# A nanobody against a TubC N-terminal docking domain-containing protein

An aspartate sits on a loop of our target, just past a short strand and beside a second aspartate. Around it lie more acidic residues, a tyrosine, and a helix offering methionine and histidine. The target is a TubC N-terminal docking domain-containing protein from an unclassified Autographiviridae virus, and our binder is a nanobody.

Target sequence: MITQKDLFARVQALGLTIRKTEGGDYRIAYPFPPGGPLPMRHALKIKERIEAMAAYTDDRDDAYGTAIHMSKPAAVAAAHKALLAAG

Starting nanobody: EVKLVESGGGLVQPGGSLRLSCAASGSDFRFRSMGWYRQTPGKQRDLVADIIPALFTNYGDSVKGRFTISRDNTKNTVYLQMNSLKPEDTAVYYCYGERGRSPAYWGQGTQVTVSS

All structures and binding effects here are computed, and would need experiments to confirm them. Numbering is sequential along each chain, with no antibody scheme. Substitutions are always in the binder, and each candidate is compared with the best design so far, the reference.

## R32L/R101K

We begin with two arginines. Arg32 in CDR1 forms a salt bridge with target Asp62, while Arg101 in CDR3 lies against target Asp58 and Asp59. With R32L/R101K, predicted binding drops sharply, and no reliable pose emerges. Leucine cannot make a salt bridge, a plausible cause, though either substitution could be responsible.

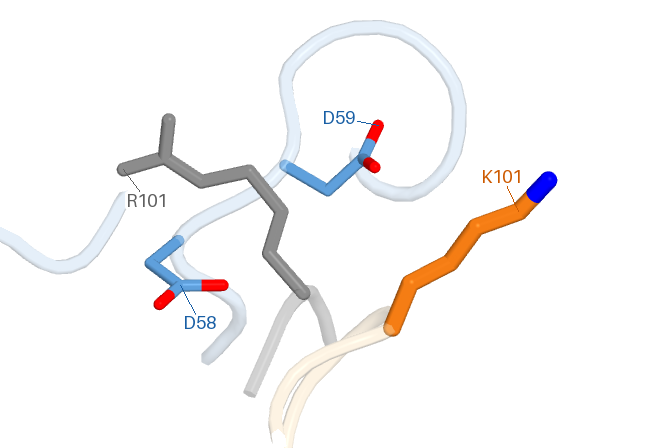
R101K on the reference pose near Asp58 and Asp59, with the old side chain gray, the new one orange and target residues blue. In every panel, a dashed line is a polar contact in that particular model; the discussion ignores those that don't recur across predictions.

## R30S

Arg30 in CDR1 pairs with target Glu51, rests on and hydrogen-bonds to Tyr56, and binds Asp25 through its backbone. R30S greatly weakens predicted binding, leaving the placement uncertain. Serine is probably too short to cover this patch.

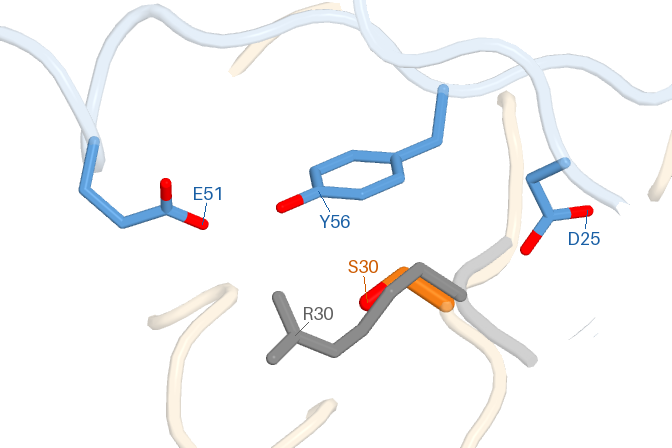
R30S on the reference pose, with target Asp25, Glu51 and Tyr56.

## R30P/L55P

Alongside Arg30 we change Leu55 in CDR2, which touches target Thr66 and His69 and hydrogen-bonds to the latter through its backbone. The computed verdict on R30P/L55P is much reduced binding, with no trustworthy pose. Proline restricts the backbone and lacks an amide hydrogen, which could disturb either loop.

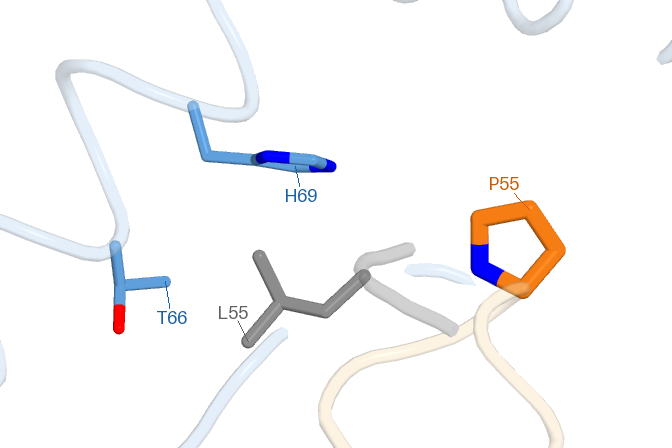
L55P on the reference pose, with target Thr66 and His69.

## F29L/L55F

Phe29 in CDR1 only grazes target Gly23 and Asp25, while Leu55 sits against the helix. Compared with the reference, F29L/L55F shows a gain in predicted affinity and takes its place. Leu29 settles on Gly23, Phe55 leans on His69, and binder Ser102 gains a hydrogen bond to Asp58. There are costs: binder Ala54 leaves Met70, and binder Asp28 comes near the like-charged Glu22. Leucine may fit the glycine loop better, but the pair shares the credit.

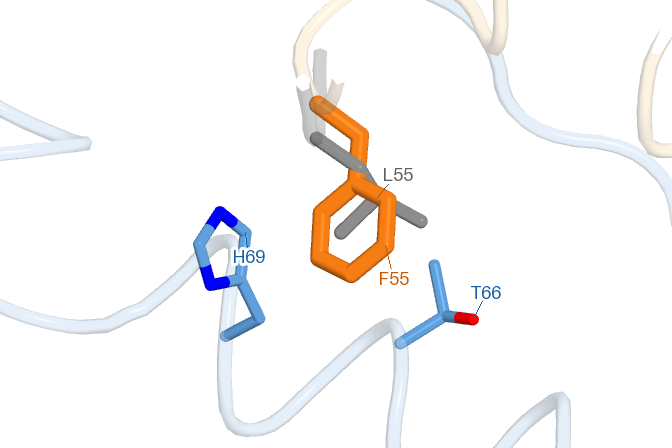
L55F beside target Thr66 and His69.

## R32A/R101N

We return to Arg32, paired with target Asp62, and Arg101, touching Asp58 and Asp59. The model says R32A/R101N severely weakens the interface, and it finds no convincing pose. Losing two positive charges opposite an acidic surface is a likely reason.

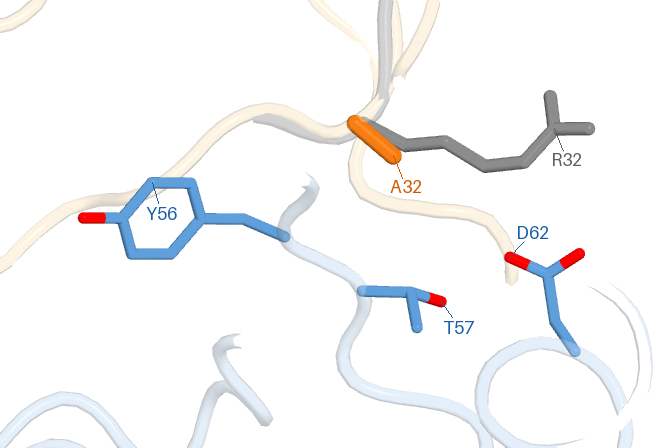
R32A on the reference pose, with target Tyr56, Thr57 and Asp62.

## L29I/R99Q

Leu29 rests on target Gly23. Arg99 in CDR3 bridges the charges of Asp25 and Asp58 and hydrogen-bonds to Gly23, Thr57 and Asp58. Following L29I/R99Q, the modelled complex is far less stable, its geometry uncertain. Neutral glutamine cannot replace two salt bridges, although the branched isoleucine may also contribute.

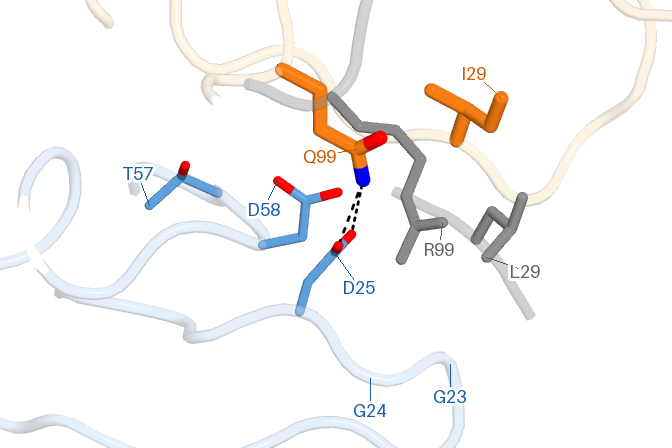
R99Q and L29I, with target Gly23, Gly24, Asp25, Thr57 and Asp58.

## L29Y/R101L

Here we alter Leu29, on target Gly23, and Arg101, on the aspartate pair. With L29Y/R101L, computed binding falls steeply, and no dependable pose remains. Tyrosine may crowd the glycine loop, or leucine may suit the aspartates poorly; we cannot separate the two.

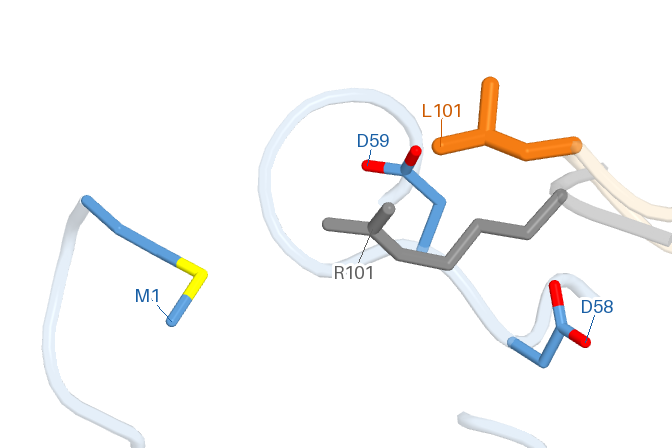
R101L on the reference pose, with target Met1, Asp58 and Asp59.

## G100T/S102R

In CDR3, Gly100 brushes target Thr57 and Asp58, and Ser102 hydrogen-bonds to Asp58. G100T/S102R weakens predicted binding greatly, without a credible pose. Added positive charge evidently isn't enough; branching at 100 or bulk at 102 might distort the loop.

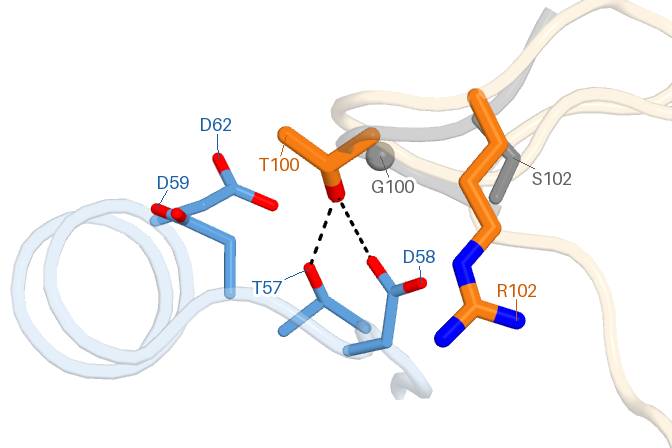
G100T and S102R, with target Thr57, Asp58, Asp59 and Asp62.

## D28N/G100K

Asp28 in CDR1 sits close to target Glu22, negative against negative, and Gly100 makes little contact. The verdict on D28N/G100K is improved predicted binding, so this becomes the reference. Asn28 hydrogen-bonds to Glu22. Lys100 lies along Asp59 and Asp62 and binds Asp58 through its backbone, while Ser102 loses its hydrogen bond and Arg99 loses two. Relieving repulsion and placing a lysine among aspartates both make sense, and either may drive the gain.

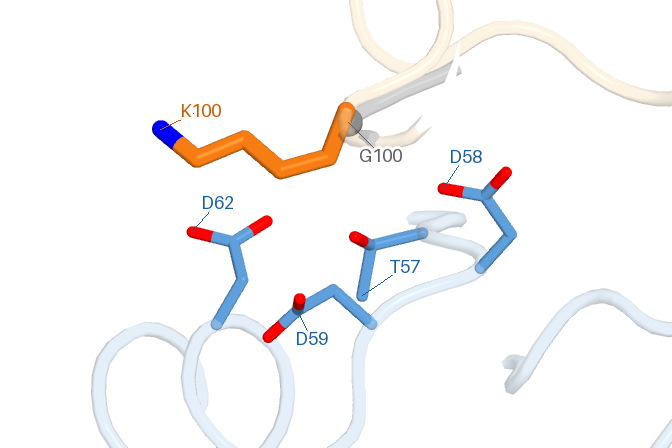
G100K among target Thr57, Asp58, Asp59 and Asp62.

## F31L

Phe31 in CDR1 has only glancing contact with target Tyr56. Relative to the reference, F31L shows a loss of predicted affinity. Leucine touches Tyr56 just as lightly, so the contacts don't explain it; perhaps the ring supports the loop's shape.

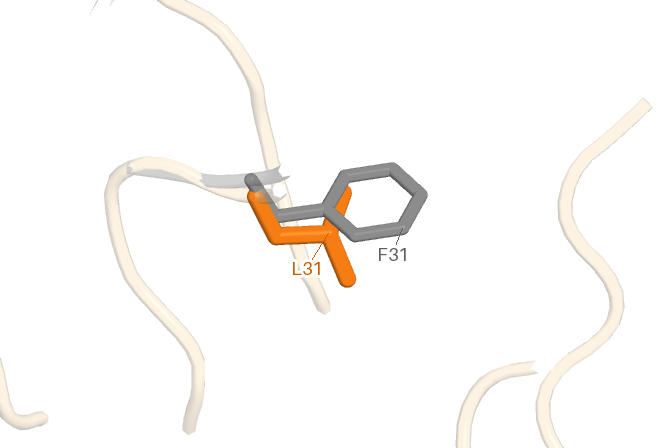
F31L, with no target residue close enough to be drawn.

## R30G

Arg30 now lies against target Asp25 and Tyr56, still paired with Glu51. The model says R30G weakens the interface badly. Glycine hardly reaches Asp25 or Tyr56, and the effect spreads: binder Leu29 comes off Gly23, and Arg99 stops packing against Asp58. This suggests that the side chain at 30 helps seat both loops.

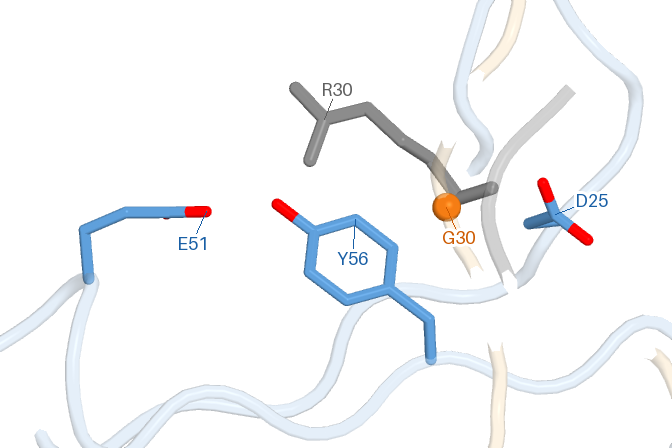
R30G, with target Asp25, Glu51 and Tyr56.

## R30H

We replace the same arginine, with the same three partners, by histidine. Following R30H, the modelled complex is about equally stable, and we keep the reference. His30 retains the backbone bond to Asp25 and the packing on Tyr56, without the Glu51 salt bridge. Set beside serine and glycine, this implies that covering the tyrosine matters more than charge.

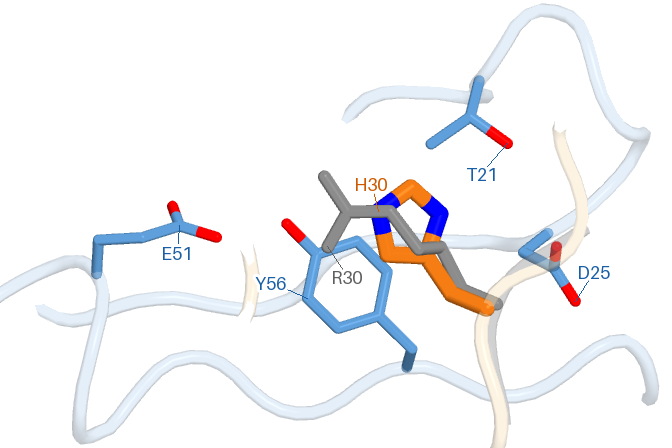
R30H, with target Thr21, Asp25, Glu51 and Tyr56.

## F55Y/R101M

Phe55 now touches target Thr66 and His69, and Arg101 touches Asp58 and Asp59. With F55Y/R101M, predicted binding holds roughly steady, and the reference stands. Both new residues keep those contacts, including the backbone bond to Asp58. A long, flexible side chain may therefore suffice at 101, which shifts suspicion toward Arg32 in the earlier pairs.

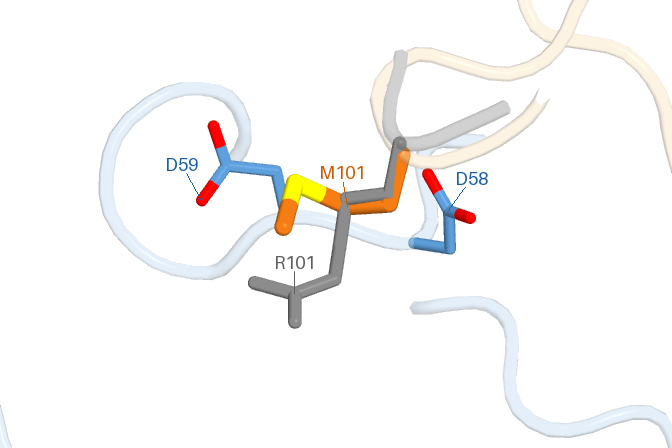
R101M beside target Asp58 and Asp59.

## L29K/F55T

Leu29 meets target Gly23, and Phe55 meets Thr66 and His69. L29K/F55T leaves predicted binding much as it is, and is not carried forward. Lys29 only skims the target and Thr55 keeps just His69, but binder Asn28 gains contact with Gly23, perhaps compensating.

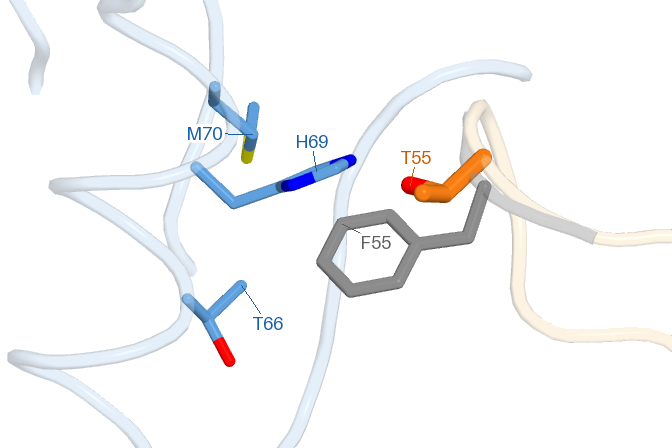
F55T, with target Thr66, His69 and Met70.

## F55L

Now we change only Phe55, on target Thr66 and His69, restoring the original leucine. The computed verdict on F55L is improved binding, giving us a new reference. The partners are unchanged, so contacts alone offer no explanation; leucine may simply fit the helix better. That hints that F29L drove the earlier paired gain, although the background has since changed.

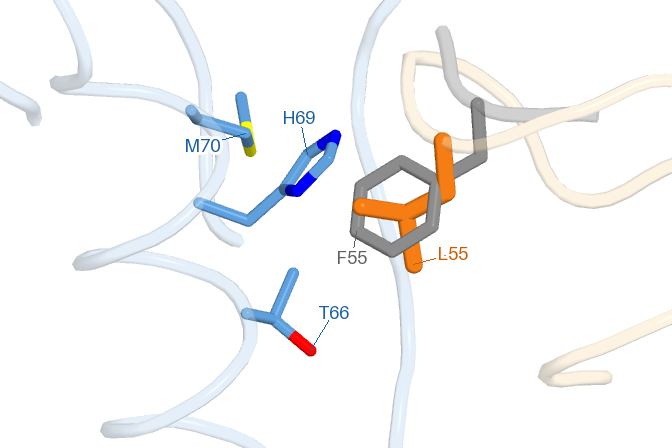
F55L, with target Thr66, His69 and Met70.

## L29P/A54G

Leu29 lies on target Gly23, and Ala54 in CDR2 nestles against Met53 and Met70. Compared with the reference, L29P/A54G shows a large loss of predicted affinity. Pro29 makes no lasting contact, Gly54 has little, and binder Arg30 loses its hold on Asp25. CDR2 finds new contacts with Met53, Thr66 and His69, but Leu55 leaves Thr66. A constrained CDR1 and a missing methyl group could both contribute.

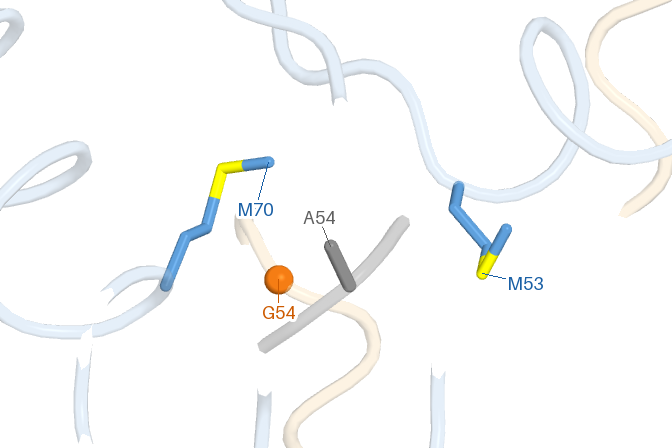
A54G, with target Met53 and Met70.

## What this target wants

The best design is the F55L candidate, which differs from the start by D28N/F29L/G100K. Its predicted binding is far better than the start's, with moderate confidence in the interface.

Final nanobody: EVKLVESGGGLVQPGGSLRLSCAASGSNLRFRSMGWYRQTPGKQRDLVADIIPALFTNYGDSVKGRFTISRDNTKNTVYLQMNSLKPEDTAVYYCYGERKRSPAYWGQGTQVTVSS

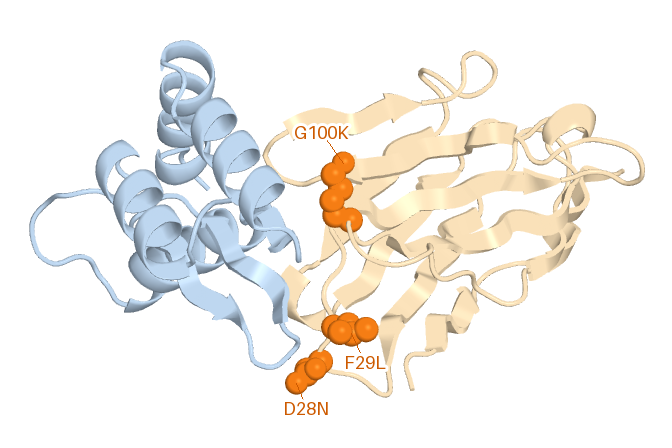
The final complex, target pale blue and binder pale orange, with side chains that differ from the start as orange spheres.

The predictions favor positive side chains facing the target's aspartates: binder Arg32 at Asp62, Arg99 between Asp25 and Asp58, and Lys100 along Asp59 and Asp62, though each was changed only in pairs. Position 101 seems to need length more than charge. Position 30 needs enough side chain to cover target Tyr56, as arginine or histidine does.

At the edges, they favor neutral Asn28, Leu29 against target Gly23, and Phe31 within CDR1. Binder Pro53, Ala54 and Leu55 supply compact hydrophobic contacts with the target's methionines, Thr66 and His69, while framework Asn73 hydrogen-bonds to the target backbone.

They argue against small residues at 30 and leucine at 31. Less directly, they discourage new prolines in these loops, a negative charge near target Glu22, and removing the arginine at 32 or 99.